Mutating a nanobody against the type VI secretion tube protein Hcp

The surface of Hcp covered by this nanobody was a stretch of beta strands bordered by loops. The strands offered valines, leucines and a tyrosine among a few charged side chains, while the loops were rich in aspartate and glutamate.

Target sequence: MAQWRGVLAVEGRETADGRLIEPSAIEWTGDPIPLMRSLRGTSEGDWSMPPLIGYTESIERRETADGVFLIYAEGTLLDTEHLPDVLDLSMVATSIEADMAMRGDGPRRTMTLSRCQLRQIVVGSEKVWDECVLEVVEGTNPD

Starting nanobody: EVQLVESGGGVVQPGGSLRLSCVASRITSDLDFMAWYRQTPGNQRDWLATILIRGGTQYADSVKGRFTVSRDNAKNTVYLQMNSLRPEDTALYYCRDFLSGYWGQGTLVTVSS

Every structure and outcome here reflects a computed view of the interface, with nothing measured in a laboratory. Residues are numbered sequentially along each chain, without an antibody numbering scheme.

In the starting model, CDR1 placed D32 in a salt bridge with target R5 and F33 against target G6, V7 and V133. In CDR2, L52 and R54 met target E135, and Q58 hydrogen-bonded to target K127. Framework residues Y37 and W47 covered target D130, while CDR3 reached target A65, D66, Y72, D130 and E131. Each candidate was made from the template, meaning the best design so far, and compared with it. All mutations were in the binder.

1. Following R54M/G101S, predicted affinity fell sharply relative to the template. In CDR2, R54 had made a backbone hydrogen bond to target E135 and lain against E135 and E138, while G101 in CDR3 had grazed the target's T64 to D66 loop. The candidate could not be placed reliably. Losing a positive charge beside glutamates may have hurt, but neither mutation was tested alone.

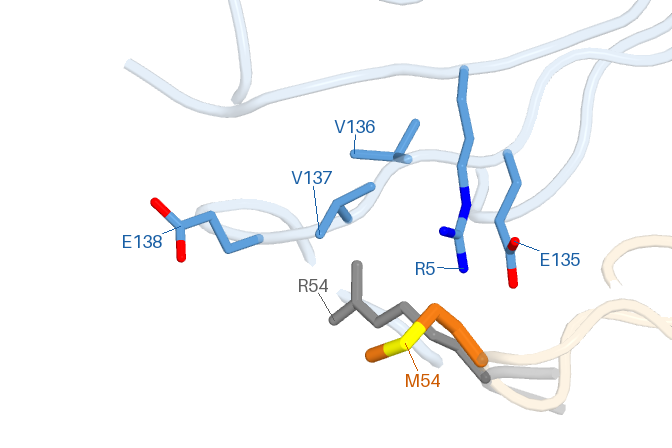
R54M near target R5, E135, V137 and E138, with the old side chain in gray, the new one in orange and target residues in blue. In every panel, a dashed line is a polar contact in that particular model; only those that persist from model to model count as bonds in the text.

2. R54G/F98L was predicted to be much weaker than the template. Glycine removed the arginine side chain from the same acidic patch, and leucine replaced a CDR3 ring that had rested on target D130 and E131. With no dependable model of the complex, this candidate alone could not show which mattered more.

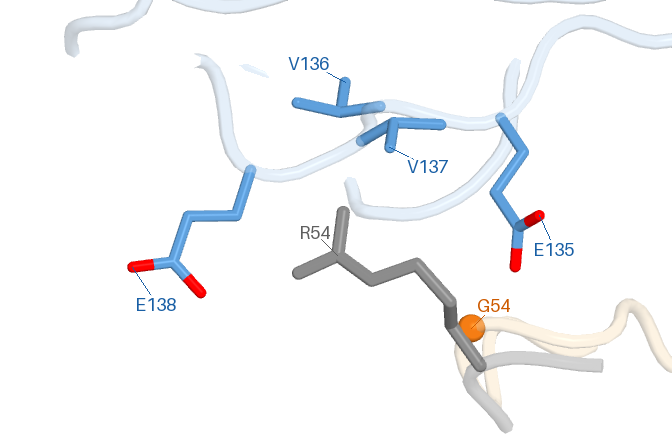
R54G, overlaid on the template's pose, beside target E135 to E138.

3. When I53A/S100K was applied, predicted binding went up. In CDR2, I53 had only brushed target R5 and E135, whereas A53 made a backbone hydrogen bond to E135, perhaps because a smaller side chain let the loop settle closer. In CDR3, K100 kept the serine's main-chain hydrogen bond with target A65 and added positive charge near a largely acidic surface. Either mutation could have helped, and both passed into the new template.

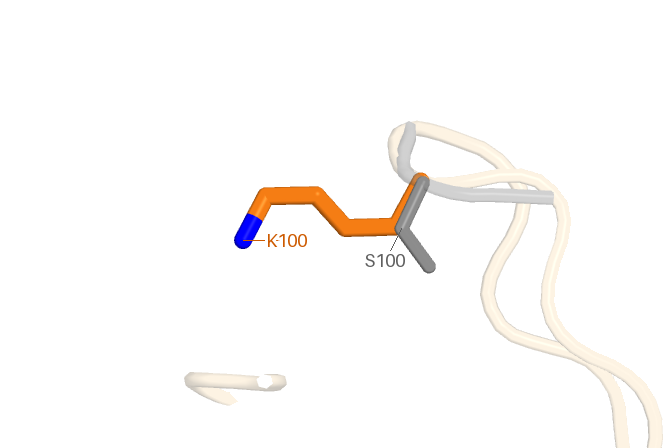
S100K, with no target residue near enough to be drawn.

4. Modelled affinity decreased greatly after R54H/Q58M. In the template, R54 lay along target E135 and V137, and Q58 touched target V86 while hydrogen-bonding to D88 and K127. Methionine cannot reproduce an amide's hydrogen bonds, and histidine is shorter than arginine and mostly uncharged. Both were plausible costs, although no trustworthy binding geometry emerged.

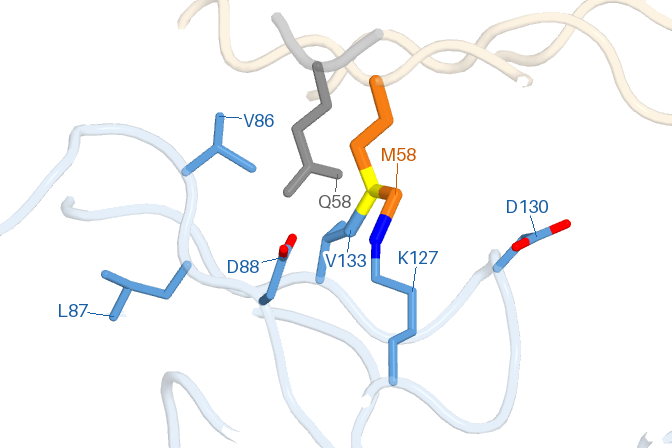
Q58M among target V86, D88, K127 and D130.

5. Against the template, L52K/G101Y was computed to be far weaker. L52 had sat against target V86, V133 and E135, so lysine brought a charge to a partly hydrophobic spot. Tyrosine added a large ring where glycine had skirted the target loop around A65. The new contacts were too uncertain to confirm either a buried charge or crowding.

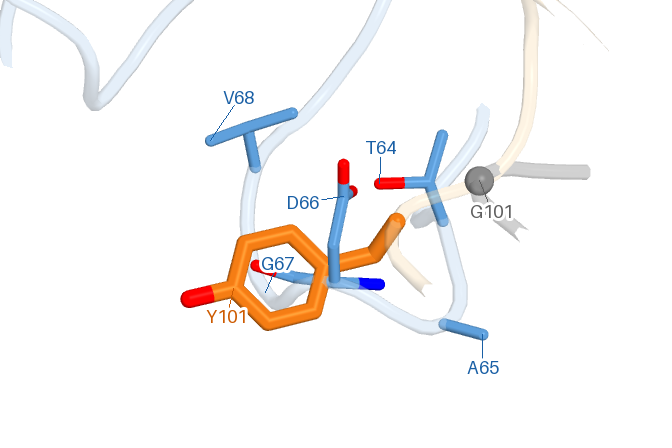
G101Y, superimposed on the template's pose, beside target T64 to V68.

6. With L52T/R96D, binding was expected to drop steeply. R96 in CDR3 had formed salt bridges with target D66 and E131, despite lying near the positive target R13. Aspartate would probably be repelled by those acids, and threonine offered target V86 and V133 less hydrophobic surface than leucine. The prediction gave no convincing arrangement of the two proteins.

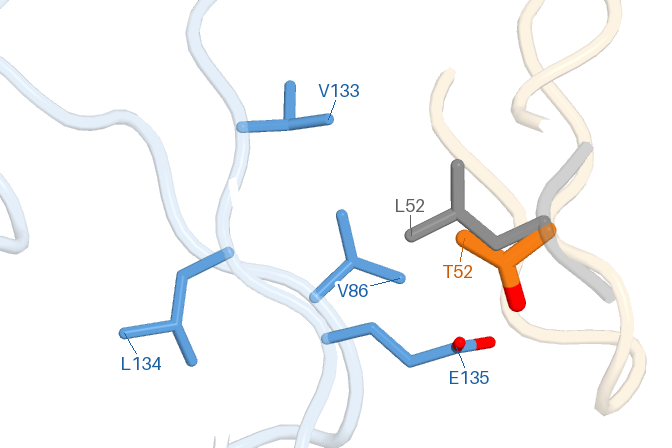
L52T, laid over the template's pose, near target V86, V133 and E135.

7. Predicted affinity following F98Y/G101H was far below the template's. Tyrosine added a hydroxyl to the ring lying against target D130 and E131, and histidine added bulk beside target T64 to D66. Glycine can also adopt backbone angles that other residues disfavor, so CDR3 may have changed shape, but the complex was too poorly defined to tell.

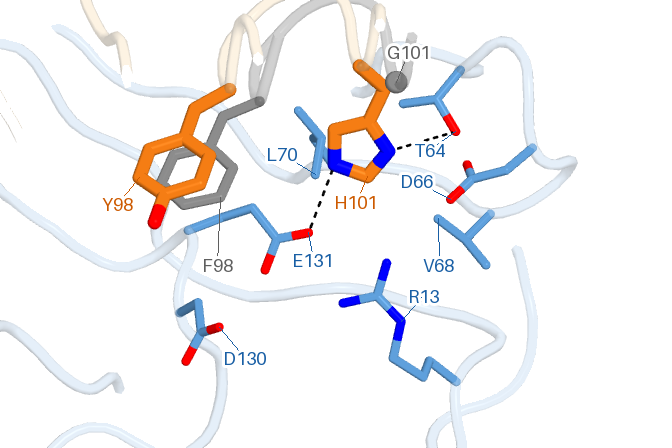
F98Y/G101H with target R13, T64, D66, L70, D130 and E131.

8. F33L/G101L came out much weaker than the template in the prediction. F33 had spread over target R5, G6, V133 and E135. A glycine in a strand, such as target G6, leaves room for a flat ring, and leucine might cover it less well. However, binder G101 was replaced too, and no reliable structure was available to separate the effects.

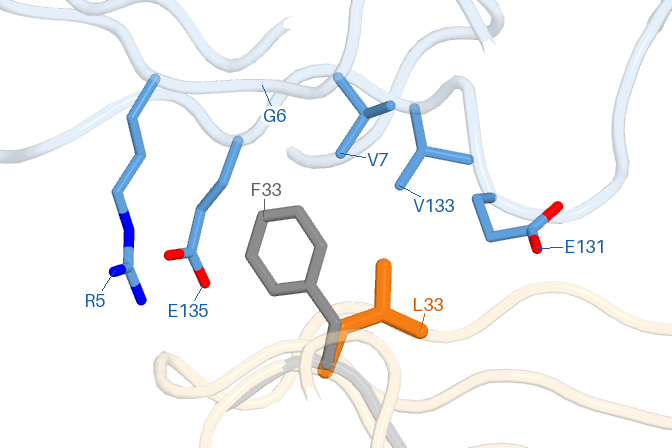
F33L, overlaid on the template's pose, against target R5, G6, V7, V133 and E135.

9. When F33Y/R54K was applied, modelled binding went down. Y33 touched target V7 and hydrogen-bonded to the backbone of V133, in place of phenylalanine's packing against target R5, G6, V133 and E135. K54 preserved arginine's backbone hydrogen bond and its contacts with target E135 and V137. The altered ring packing was therefore the more visible suspect, though lysine could have contributed.

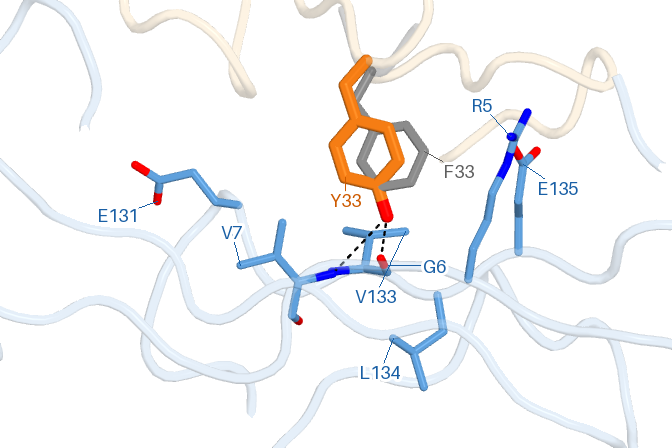
F33Y beside target R5, G6, V7, V133 and E135.

10. Computed affinity decreased heavily with D32G/L52M. Glycine removed the CDR1 carboxylate that had paired with target R5. Methionine kept position 52 hydrophobic, but its longer, more flexible chain may have fitted target V86 and V133 less neatly. These remained inferences, since the candidate's position on Hcp was uncertain.

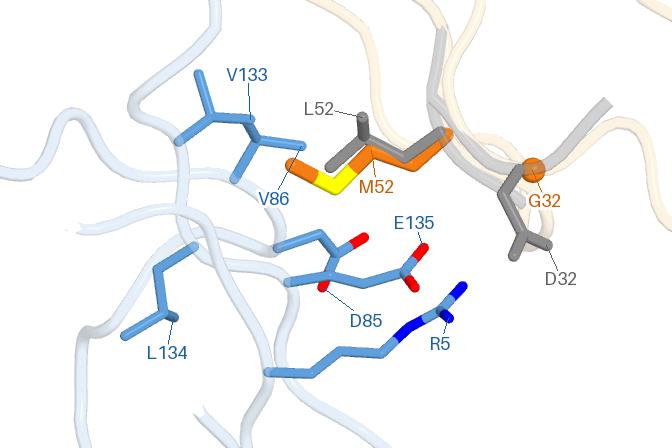
D32G/L52M, superimposed on the template's pose, with target R5, V86, V133 and E135.

11. D32E/R54W was predicted to bind far more weakly than the template. Glutamate kept the charge facing target R5 but lengthened its reach, while tryptophan put a bulky neutral ring where arginine had met target E135 and V137. No credible complex resulted, so the conservative mutation could not be judged apart from the drastic one.

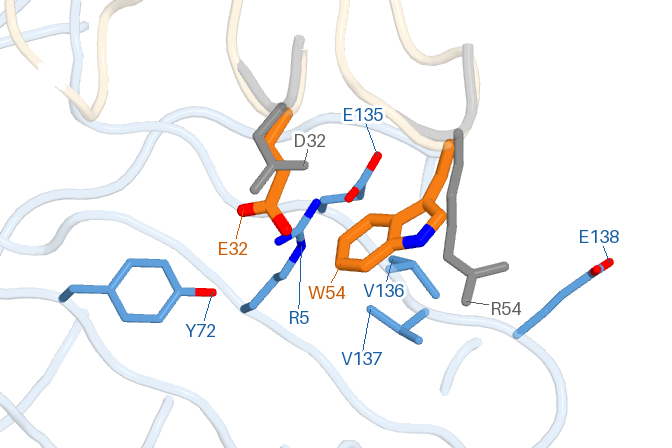
D32E/R54W, laid over the template's pose, near target R5, Y72, E135 and V137.

12. Applying F98H/G101V sent predicted binding sharply down. Histidine offered target D130 and E131 a smaller, more polar ring, and valine put a branched side chain next to the target's A65 loop. The binding mode was again unresolved. Serine, tyrosine, histidine, leucine and valine at binder position 101 had all accompanied large losses, suggesting a need for glycine, although each came with another mutation.

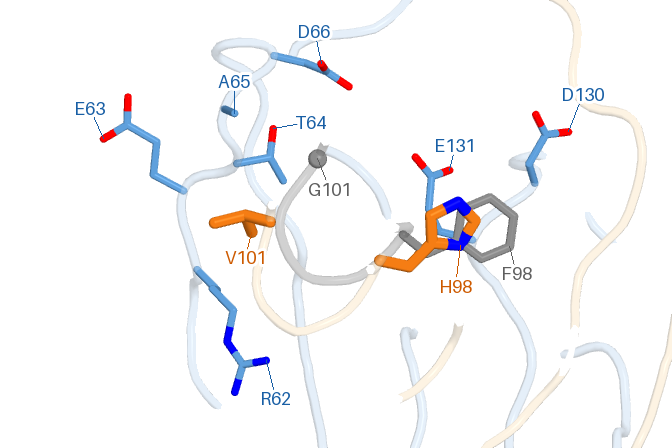
F98H/G101V with target T64, A65, D66, D130 and E131.

13. Following S29Y/F33W, predicted affinity increased over the template. W33 retained the contacts with target R5, G6, V133 and E135 and added a hydrogen bond to E135. Tryptophan's broad face and ring NH plausibly suited a flat patch with an acid at its edge. Position 29, also in CDR1, had no consistent target contact before or after, making W33 the likelier contributor, though it was not tested alone. This candidate became the template.

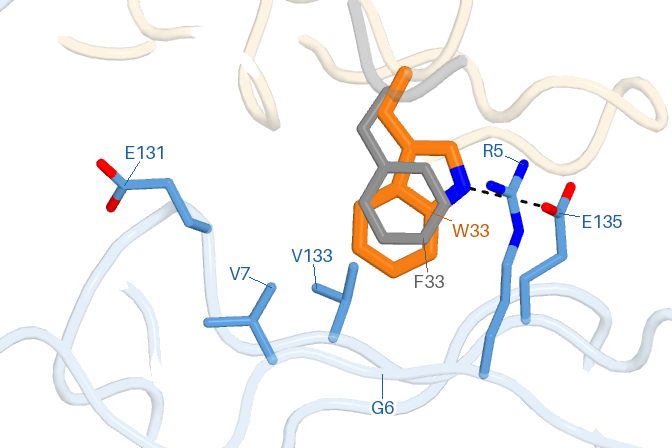
F33W against target R5, G6, V7, V133 and E135.

14. Compared with the new template, L52F/G55A was modelled as much weaker. F52 touched target V86, V133 and E135 just as leucine had, position 55 in CDR2 still made no lasting contact, and binder W33 gained a contact with target V7. The contacts did not explain the loss. Strain from the larger ring or from replacing a loop glycine was one possibility.

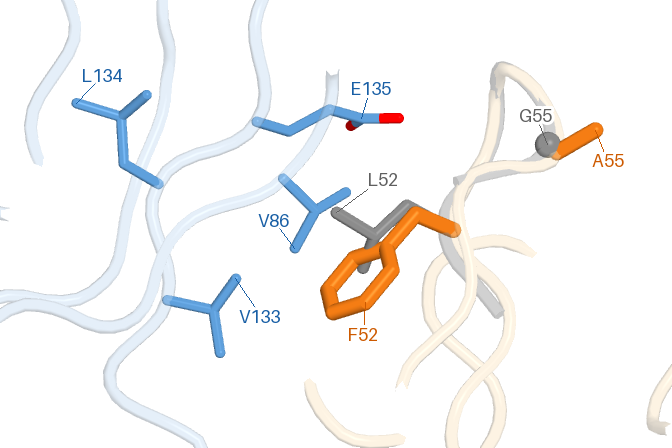
L52F/G55A near target V86, V133, L134 and E135.

15. With T28G/F98L, predicted binding stayed about flat. Position 28 in CDR1 did not engage the target consistently in either form. L98 kept the contact with target E131 but lost D130, and binder L99 lost its contact with target Y72. A ring at 98 thus seemed dispensable here, which pointed toward R54G as the problem in candidate 2, albeit on an earlier template. Neither mutation was kept.

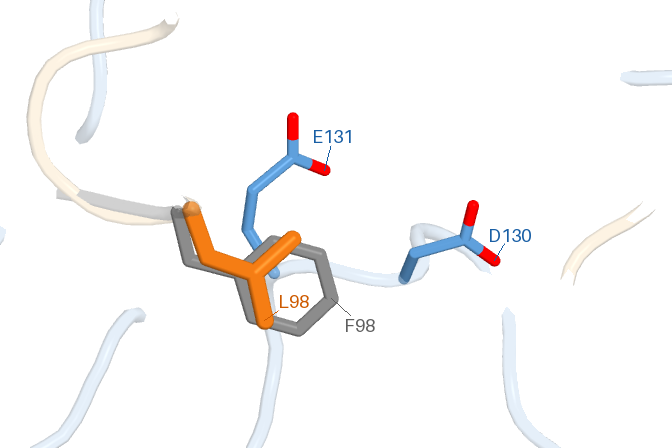
F98L beside target D130 and E131.

16. Modelled affinity was roughly maintained after T28N/A53S. N28, like threonine, found no regular partner. S53 kept the backbone hydrogen bond to target E135 and added hydrogen bonds to target R5 and E135. A hydroxyl must give up bonds to water when it enters an interface, which may be why these brought no clear gain. The template was unchanged.

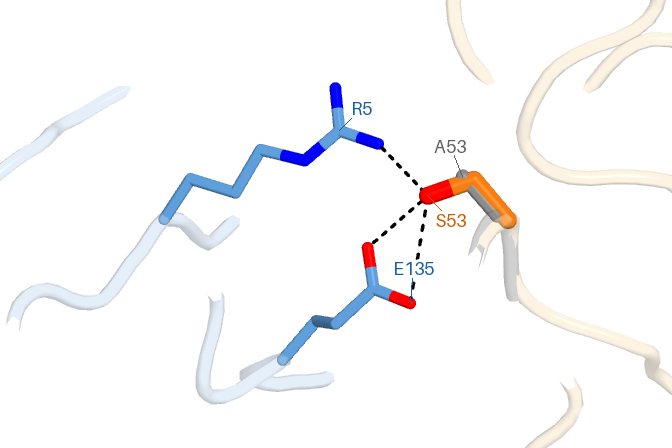
A53S with target R5 and E135.

17. R96S/F98W was far weaker than the template by prediction. S96 lost the salt bridges to target D66 and E131 and merely skimmed A65, while W98 lay against target V7, L70 and E131. The whole binder shifted: W33 reached target Y72, and Y37 traded its hydrogen bond to target D130 for contacts with A65 and D66. Binder R54 also left target V137, and binder Q58 left target V86. The new packing apparently could not make up for the lost interactions.

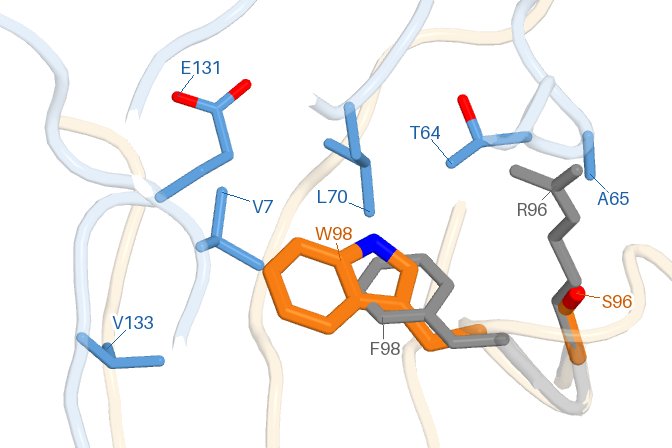
R96S/F98W, with the template laid onto the new pose, near target V7, A65, L70 and E131.

18. When R96Y/L99N was applied, expected binding fell a long way. Tyrosine could not replace arginine's salt bridges to target D66 and E131, and asparagine put a polar group where leucine had leaned on target Y72. The candidate had no well-defined placement. Since that Y72 contact had vanished without a clear penalty in candidate 15, the lost charge seemed the likelier cause.

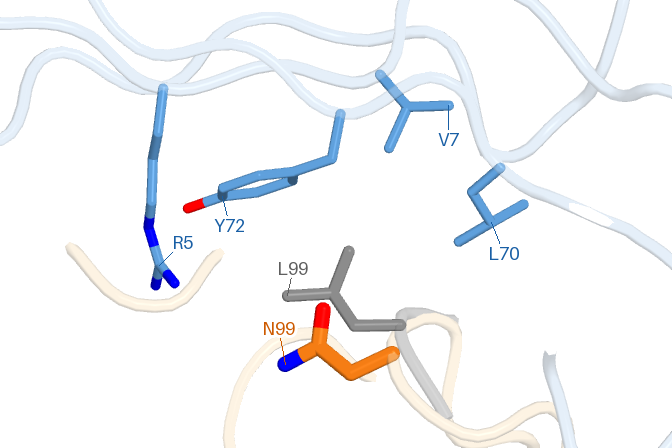
L99N, overlaid on the template's pose, near target R5, V7, L70 and Y72.

The best design overall was candidate 13, carrying S29Y/F33W/I53A/S100K. It was predicted to bind far better than the starting nanobody, and its interface was modelled with moderate confidence.

Final nanobody: EVQLVESGGGVVQPGGSLRLSCVASRITYDLDWMAWYRQTPGNQRDWLATILARGGTQYADSVKGRFTVSRDNAKNTVYLQMNSLRPEDTALYYCRDFLKGYWGQGTLVTVSS

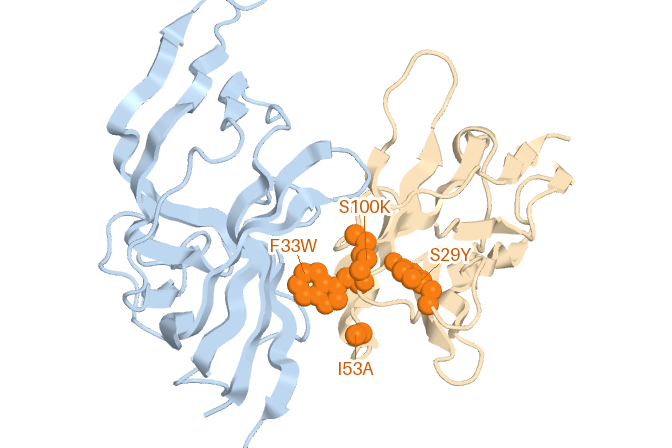
The final complex, with Hcp in pale blue, the nanobody in pale orange and the side chains that differ from the start as orange spheres.

On the target's strands, the predictions favored a broad aromatic at binder position 33, with tryptophan covering target G6 and V133 and hydrogen-bonding to E135. Beside it, they favored leucine at 52 against target V86 and V133, and a small residue, alanine or serine, at 53. Around this center, the preferred designs had complementary polar groups: D32 for target R5, R54 along target E135 and V137, Q58 for target D88 and K127, and R96 for target D66 and E131. Framework Y37 and W47 met target D130 but were never varied. Lysine was compatible with the backbone contact from binder position 100 to target A65, position 98 accepted phenylalanine or leucine, and position 28 tolerated change.

The predictions disfavored candidates that removed R54 or R96, replaced L52, or put a side chain on G101. Because mutations always came in pairs, these recurring patterns are firmer guides than any single candidate. Extra contacts alone did not ensure better predicted binding, and the favored designs added theirs near target E135 while keeping the existing charge pairs intact.